The nanobody covered a mixed surface on nucleoside 2-deoxyribosyltransferase from Flavobacteriaceae: hydrophobic side chains from a helix and nearby strands, bordered by polar and acidic loops.

Target: MILKGFKEKSNKKYINKCTKSRVLVSNNAVIKTIGVLVDSQQFSDLEWINQLAKSLKVNANNLKILSLFNNKKEGIALFGNTFSEKDLGWKGHLKSQTAKDFIAINFDLLINLYETDALALQLVTAATNAQFKVGIYNARQDINDLIIETKLVDKSIFKTELIKYLNILNKISNE

Starting nanobody: EVQLVESGGGLVQAGGSLRLSCVASGITIEYDLLAWYRQPPGNERDWVATILRPEPQYADSVKGRFTVSRDNAKNTLYLQMNSLEPEDTATYYCWDAKLEIWGQGTLVTVSS

The two are predicted to dock like this:
């Protein structure tokens, strides 16, 4: 019996529990806090993320980025807050205090900028307390509220589409 | 070709109910932002309701009386209209945000 397989199954069950038990604070508040979840193997453009938050009228202090960074020997962590697949324990437990702190933030918007099926990223997506969750190409439907079907190479189109939807939903400040 | 087709409009007495349907063809609308708008005679098109996860939104004038829903198996958007008032008289349109397309509309007339 492979312990890795049971651990993986326990985490998949936890993700499903998160999606079924999600509690939303129903308000039409303008977005003031943004979480961004990335895979450092797929995306490294921090300045683009900063400019996106600026376009959404969100102060830099209210933008938090969490990056999956698995291969510490081959690279430099480009994002200050990192975690790895090794930080994933049993039944949704995360060994990383950085990841636990991120999940506990009650974001107005969570942007899931990853195309991979990485279980650790899906778990953080599902467990994060956010009022609105947006995914990209290949995103899992049941852990996101909106999926903008763009690849990371087309991030300018993603930005345009995201702003369109947030305006329709009255989530961008008109100041 | 992509089309949105509204139906279910008609004449109804004040206090009555109607359910409007918007059937999509050529696209799957399951995860799209969809909306209902209405255009009263001689007036501009007004927003009525929007449906997207996690929950729908409503104009103040219809909140509590109208309910928007979707049936993904039928690729159909619904607007359940209860406690209708003469001010609800309008042509009702559905709209898809992804492709920015409109239906042709269905007329609702509420008589006193």
């Amino acid at each position: 019996m492979i312990l890795k397989g049971f651990k993986e199954k326990s985490n998949k069950k936890y993700i499903n529990k998160c999606t079924k038990s999600r509690v939303l604070v129903s308000n039409n508040a303008v977005i003031k806090t943004i979480g961004v979840l990335v895979d450092s193997q797929q995306f490294s453009d921090l300045e683009w993320i900063n400019q996106l938050a600026k376009s959404l009228k969100v102060n830099a202090n209210n933008l938090k980025i969490l990056s999956l960074f698995n291969n510490k020997k081959e690279g430099i962590a480009l994002f200050g807050n990192t975690f790895s697949e090794k930080d994933l324990g049993w039944k949704g437990h995360l060994k990383s205090q950085t990841a636990k702190d991120f999940i506990a933030i009650n974001f107005d918007l969570l942007i899931n900028l990853y195309e991979t099926d990485a279980l650790a990223l899906q778990l953080v997506t599902a467990a994060t307390n956010a009022q609105f969750k947006v995914g990209i190409y290949n995103a899992r439907q049941d852990i996101n509220d909106l999926i903008i079907e763009t690849k990371l190479v087309d991030k300018s189109i993603f930005k345009t589409e995201l702003i369109k939807y947030l305006n329709i939903l009255n989530k961008i400040s008109n100041e | 070709e992509v089309q949105l087709v509204e139906s279910g409009g008609g004449l109804v007495q004040a206090g009555g109910s109607l359910r409007l349907s918007c059937v999509a063809s050529g696209i799957t609308i399951e995860y799209d932002l969809l909306a209902w708008y209405r255009q009263p005679p001689g007036n501009e098109r007004d927003w009525v309701a929007t449906i997207l996860r996690p929950e729908p939104q409503y104009a103040d004038s219809v909140k509590g009386r109208f309910t928007v829903s979707r049936d993904n198996a039928k690729n159909t958007l619904y607007l359940q209209m209860n406690s209708l008032e003469p001010e609800d008289t309008a042509t009702y349109y559905c709209w898809d945000a992804k492709l920015e397309i409109w239906g042709q509309g269905t007329l609702v007339t509420v008589s006193s």

All structures and effects on binding here were computed, not measured. Numbering is sequential along each chain rather than following an antibody scheme. Edits always refer to the binder, and the residues they touch belong to the target.

At the start, the binder's L33, W95 and A97 lay against the target helix, where its E100 formed a salt bridge with K164. CDR2 covered the target's F132 and L146.

## Trial 1: T50M+L52K

In CDR2, T50 only grazed target L169, while L52 rested on F132 and L146. Basically, T50M+L52K pushed predicted binding sharply downward. No reliable pose emerged. A charged lysine probably suited that hydrophobic patch poorly, though the methionine may have contributed.

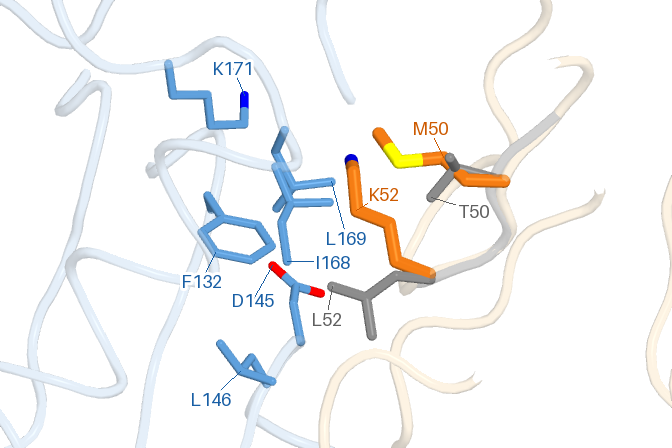
T50M+L52K laid onto the earlier pose near target F132, L146 and L169, with old side chains gray, new ones orange and target residues blue. Here and below, any dashes link polar atoms that lie close in one sampled model; the text goes by what most predictions agree on, which may be fewer bonds.

## Trial 2: L52S+P56L

L52 again gave up its place on target F132 and L146, while P56 had no steady partner. After L52S+P56L, the predicted affinity was higher, and this became the baseline.

S52 still touched F132. L56 lay against target L24 and made backbone hydrogen bonds with V25 and N27. Replacing proline frees a backbone NH, which plausibly helped CDR2 pair with that loop, although neither edit was tested alone.

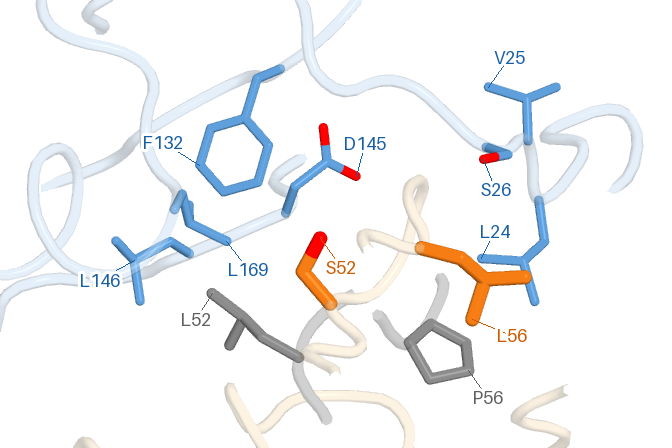
L52S+P56L beside target L24, V25, F132 and L146.

## Trial 3: E30R+E55W

E30 in CDR1 had no lasting contact, whereas E55 in CDR2 hydrogen-bonded to target N27 and Q131 and formed a salt bridge with K171. The computed verdict on E30R+E55W: strongly affinity-reducing.

R30 found no partner. W55 kept the Q131 bond and lay against F132, L169 and K171, but the binder's S52 lost F132 and its R53 lost a bond to D142. Either edit could have been responsible.

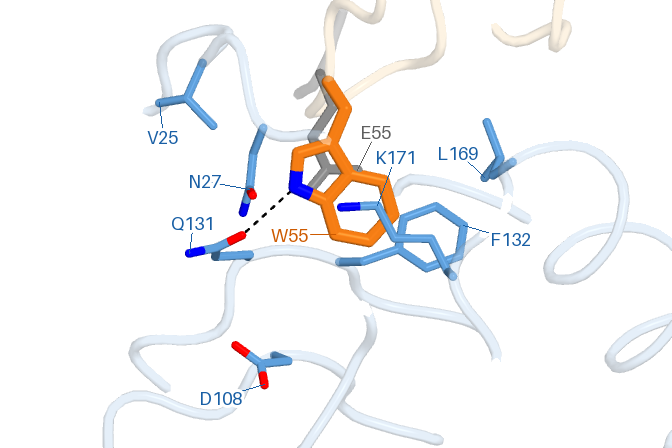
E55W among target N27, Q131, F132 and K171.

## Trial 4: T50Y+E55W

T50 brushed target L169, and E55 held its polar links to N27, Q131 and K171. The T50Y+E55W variant was predicted to leave the binder better able to bind, and both edits were kept.

Y50 reached I168 on the target helix, and W55 settled against target I31, Q131, F132 and K171. The added hydrophobic burial probably outweighed the lost salt bridge. Tryptophan was evidently acceptable here, so its companion edit made the difference from trial 3.

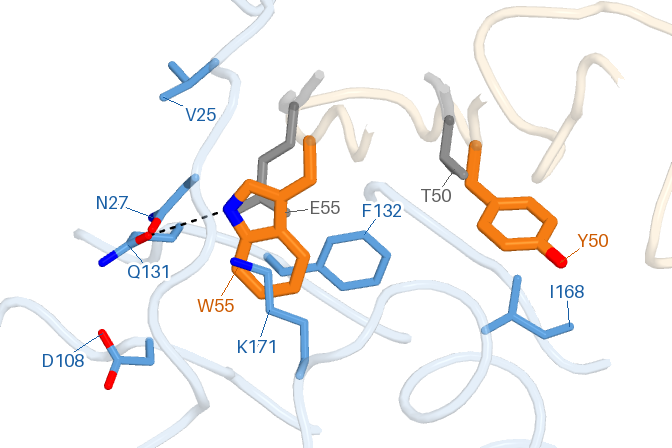
T50Y+E55W with target Q131, F132, I168 and K171.

## Trial 5: E30R+Y31V

In CDR1, E30 was still unengaged, and Y31 leaned on target Q141 and D142. In the model, the E30R+Y31V variant engaged the target far less strongly than the baseline did. It could not be placed with confidence, so no contacts explained the drop.

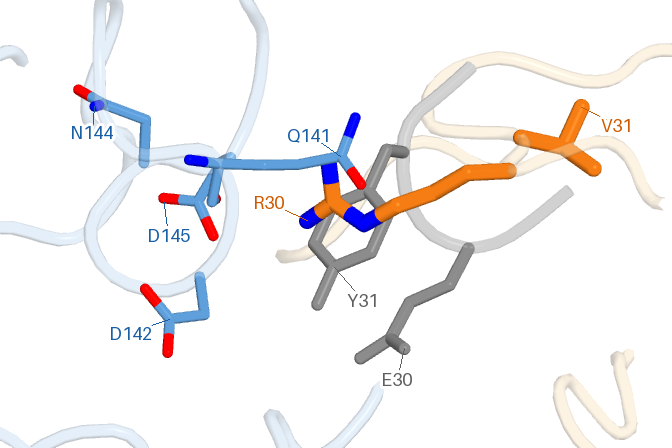
E30R+Y31V laid onto the earlier pose near target Q141, D142 and N144.

## Trial 6: E30R+Y31V+R53Y

The same CDR1 pair came with an edit to R53, which had bonded to the target's N144 backbone and paired with D145, but also sat near the positively charged R22. Basically, E30R+Y31V+R53Y pushed predicted binding upward, giving a new baseline.

R30 hydrogen-bonded to the backbone of target Q141, D142 and N144. V31 tucked against L146 and paired its backbone with I147, while Y53 lay on L24. Only R53Y separated this variant from trial 5, so it rescued the other two edits. It probably relieved repulsion from R22 and vacated the acidic loop for R30, which would also fit trial 3.

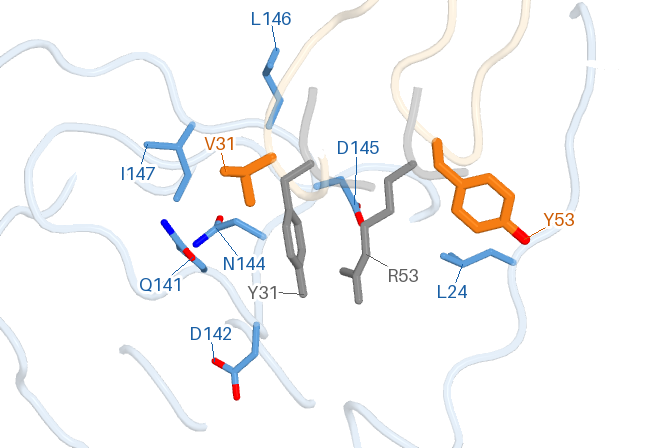
Y31V+R53Y with target L24, Q141, D145 and I147.

## Trial 7: P54L

P54 in CDR2 sat against target L24 and F132, with its backbone bonded to S26. After P54L, the modelled affinity was much lower. The binder shifted, L54 landed on target D142, and R30 lost its bonds to Q141 and D142. Proline's compact, rigid ring may have been holding CDR2 in shape.

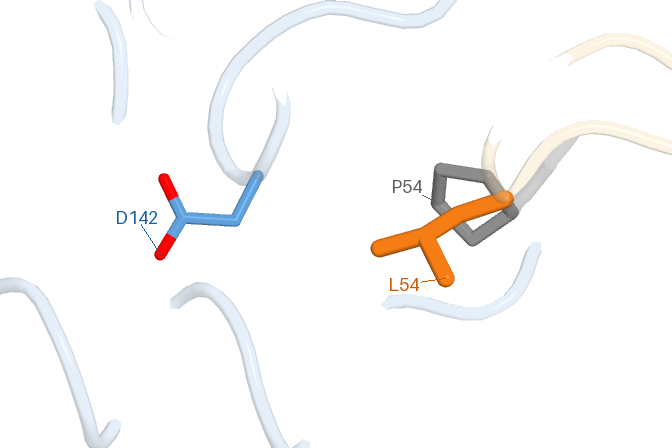
P54L near target D142, with the old binder laid onto the new pose.

## Trial 8: V31Y+W55L

V31 lay along the target strand at L146 and I147, and W55 touched target I31, F132, L166, L169 and K171. The prediction for V31Y+W55L: heavily affinity-reducing. There was no dependable pose. Leucine may have underfilled the tryptophan's site, or tyrosine may no longer have fitted now that CDR1 paired with the strand.

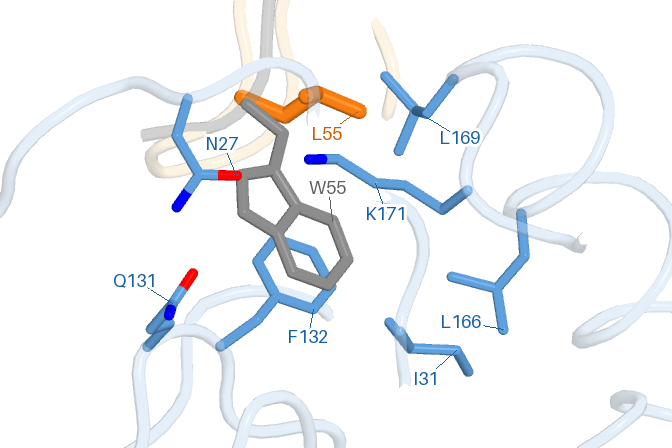
W55L laid onto the earlier pose among target I31, F132, L166 and L169.

## Trial 9: T28W+D32G+L33Y

In CDR1, T28 touched target Q141, D32 skimmed D145 and L146, and L33 nestled against Y165, I168 and L169. The T28W+D32G+L33Y variant was expected to leave the binder far less able to bind. No convincing complex resulted. Tyrosine could have crowded the helix and glycine could have loosened the loop, but the three effects were inseparable.

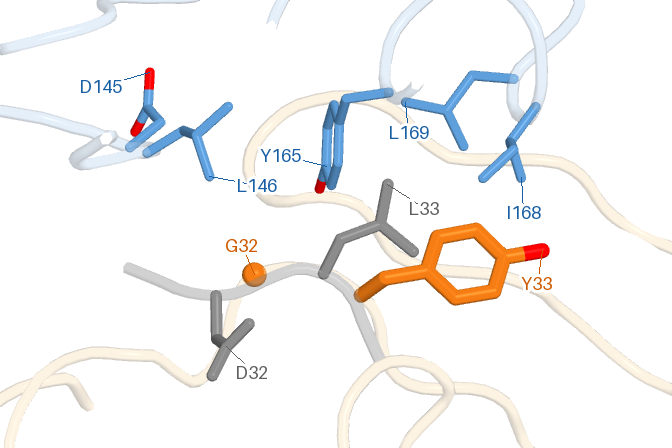
D32G+L33Y near target D145, L146, Y165 and I168.

## Trial 10: P54M

P54, seated on target L24 and F132, was exchanged for a flexible methionine. The P54M variant was computed to engage the target much less strongly than the baseline did.

M54 made a backbone hydrogen bond with L24, but the binder moved and R30 again lost Q141 and D142. Two hydrophobic replacements behaving alike suggested that proline's geometry mattered more than its greasiness.

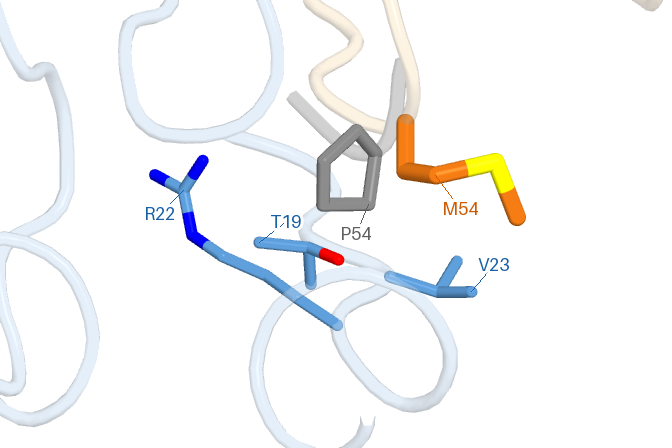
P54M near target T19, R22 and V23, with the old binder laid onto the new pose.

## Trial 11: Q57H

Q57 in CDR2 touched target L169 and N170 and hydrogen-bonded to the L169 backbone. Basically, Q57H pushed modelled binding upward, and it joined the baseline.

H57 kept both neighbours but bonded to the backbone of I168 instead. Carbonyls at the end of a helix often lack partners, and the stiffer histidine may have presented its donor to one more favorably.

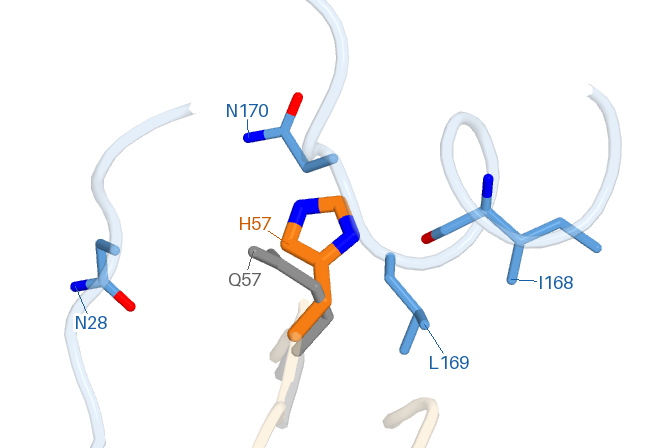
Q57H beside target I168, L169 and N170.

## Trial 12: T28I+R30F+K98R

T28 touched target Q141, and R30 bonded to the D142 and N144 backbone. K98 in CDR3 lay on Y165 and bonded to the I147 backbone. After T28I+R30F+K98R, the predicted affinity was far lower.

The pose was left unresolved. Phenylalanine cannot supply arginine's hydrogen bonds, which made R30F a reasonable suspect without clearing the other edits.

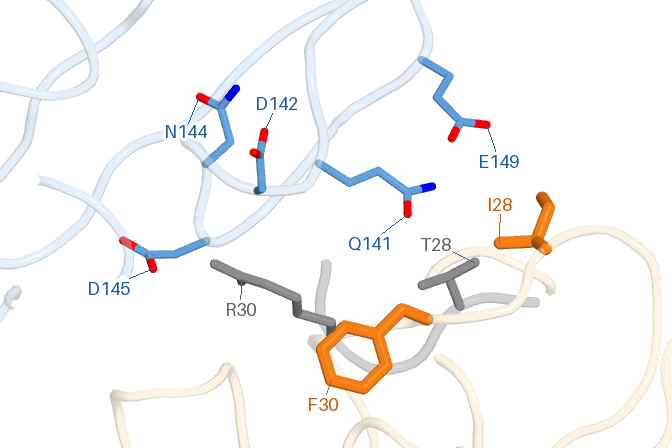
T28I+R30F laid onto the earlier pose near target Q141, D142 and N144.

## Trial 13: V31I+I51T

V31 fitted against target Q141, L146 and I147, while I51 in CDR2 scarcely reached L169. The computed call on V31I+I51T: strongly affinity-reducing.

The binder's new I31 kept only Q141, losing the backbone bond with I147. T51 had no stable contact, and H57 let go of target I168 and L169. The extra bulk may have lifted CDR1 off the strand, though threonine could also have unsettled CDR2.

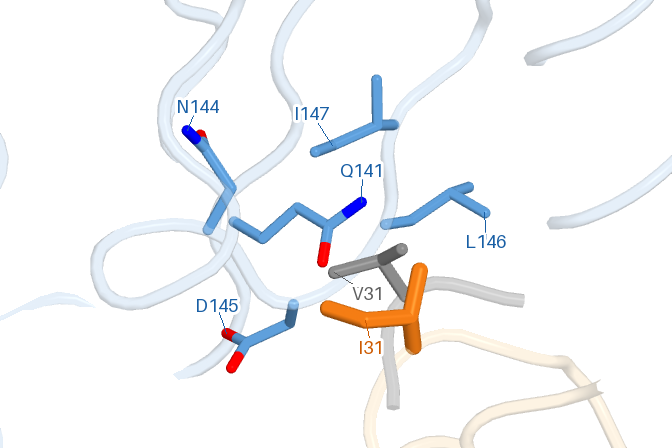
V31I beside target Q141, L146 and I147.

## Trial 14: S52V+W55E+K98F

S52 and W55 both touched target F132 and L169, and K98 linked I147 with Y165. The S52V+W55E+K98F variant was predicted to leave the binder much less able to bind. No trustworthy pose was found. Losing the tryptophan's broad surface or the lysine's hydrogen bond could explain it, and valine's role stayed unknown.

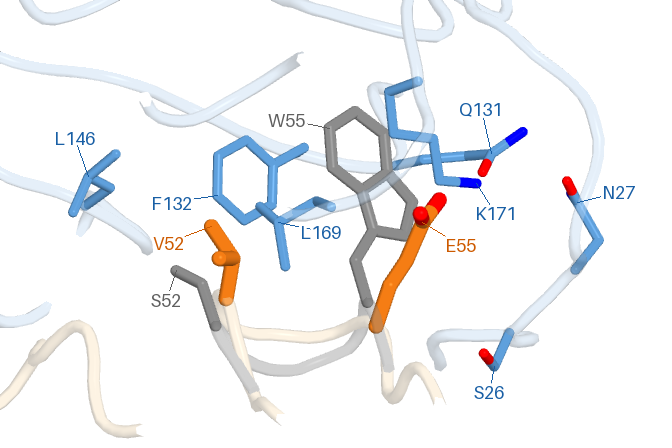
S52V+W55E laid onto the earlier pose near target Q131, F132 and L169.

## Trial 15: W55E+H57Q

Two starting residues returned, replacing W55 in the hydrophobic site around target F132 and H57 at the end of the helix. In the model, the W55E+H57Q variant engaged the target far less strongly than the baseline did.

Its placement was uncertain. Because it differed from the trial 6 design only at position 55, W55E was the likely cause. Glutamate had been tolerated early on, but the remodelled interface apparently depended on tryptophan.

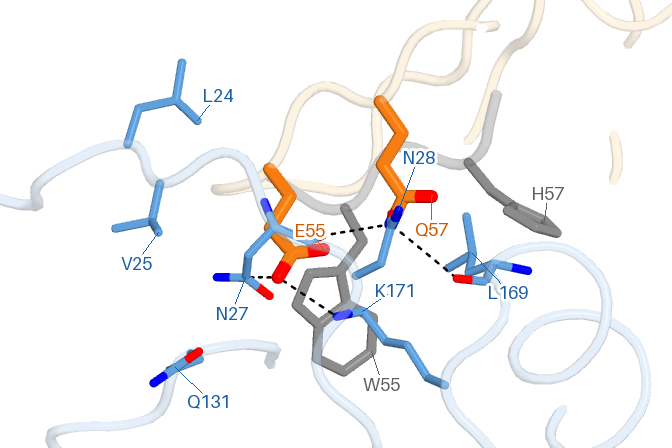
W55E+H57Q near target N27, Q131, L169 and K171.

## Trial 16: R30E+Y53R+W55I

R30 held the backbone of the target's acidic loop, Y53 covered L24, and W55 lay against F132 and its neighbours. Basically, R30E+Y53R+W55I pushed expected binding steeply downward. With no settled pose, the candidate causes were glutamate facing an acidic loop, arginine returning near target R22, and isoleucine covering less surface than tryptophan.

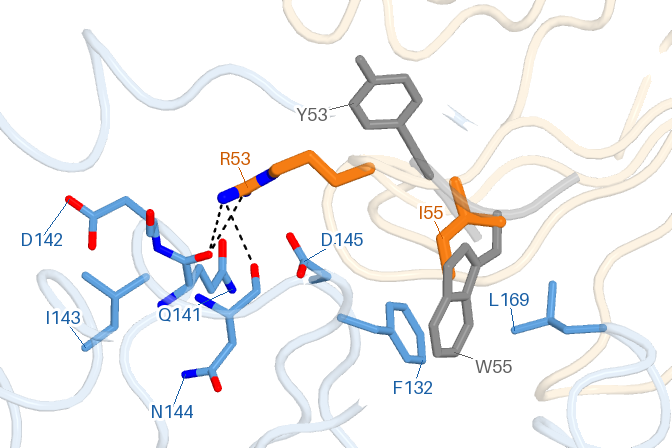
Y53R+W55I near target F132, N144, D145 and L169.

## Trial 17: R30Y+V31L

R30 bonded to target D142 and N144, and V31 paired its backbone with I147. After R30Y+V31L, the computed affinity was much lower.

Y30 merely rested on Q141. L31 kept the I147 bond but lost L146, while the binder's T28 and K98 slipped off Q141 and Y165, respectively. Both the missing arginine bonds and leucine's different fit may have counted.

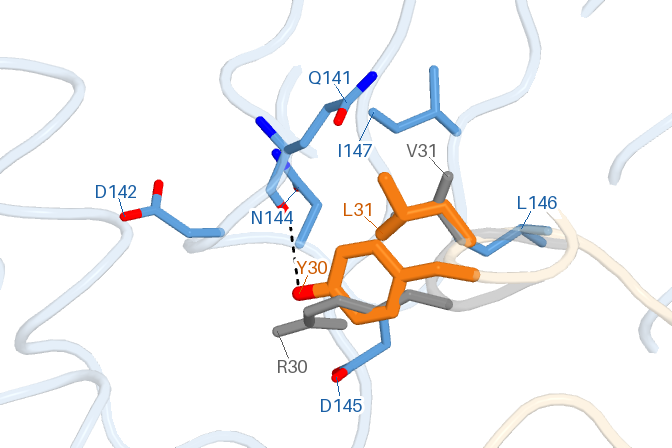
R30Y+V31L with target Q141, D142, N144 and I147.

## What the predictions favor

The best design came from trial 11 and carried E30R+Y31V+T50Y+L52S+R53Y+E55W+P56L+Q57H. It was predicted to bind far better than the start, with a confidently modelled interface.

Final nanobody: EVQLVESGGGLVQAGGSLRLSCVASGITIRVDLLAWYRQPPGNERDWVAYISYPWLHYADSVKGRFTVSRDNAKNTLYLQMNSLEPEDTATYYCWDAKLEIWGQGTLVTVSS

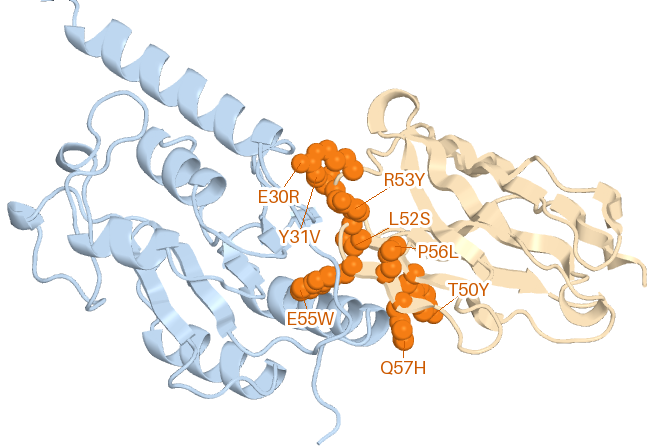
The whole final complex, with the target pale blue, the binder pale orange and side chains that differ from the start as orange spheres.

In the binder's CDR2, the predictions favored a large aromatic at 55 for the site around target F132 and L169, with a small serine at 52 and a rigid proline at 54. Tyrosines at 50 and 53 covered target I168 and L24, and histidine at 57 offered a donor to the end of the helix. Leucine at 56 arrived with an early gain but was not among the final contacts.

In CDR1, they favored gripping the target's backbone, through arginine at 30 on the acidic loop and a compact valine at 31 along I147. The binder's original L33, A97, K98 and E100 held the helix. Most edits were tested in groups, so they are best read as a compatible set.

The things to avoid were replacing P54, giving up W55 once the interface had formed around it, and carrying arginine at both 30 and 53. Combinations that put lysine at 52, an aromatic at 30 or 33, or anything larger in place of V31 were also predicted to bind much worse.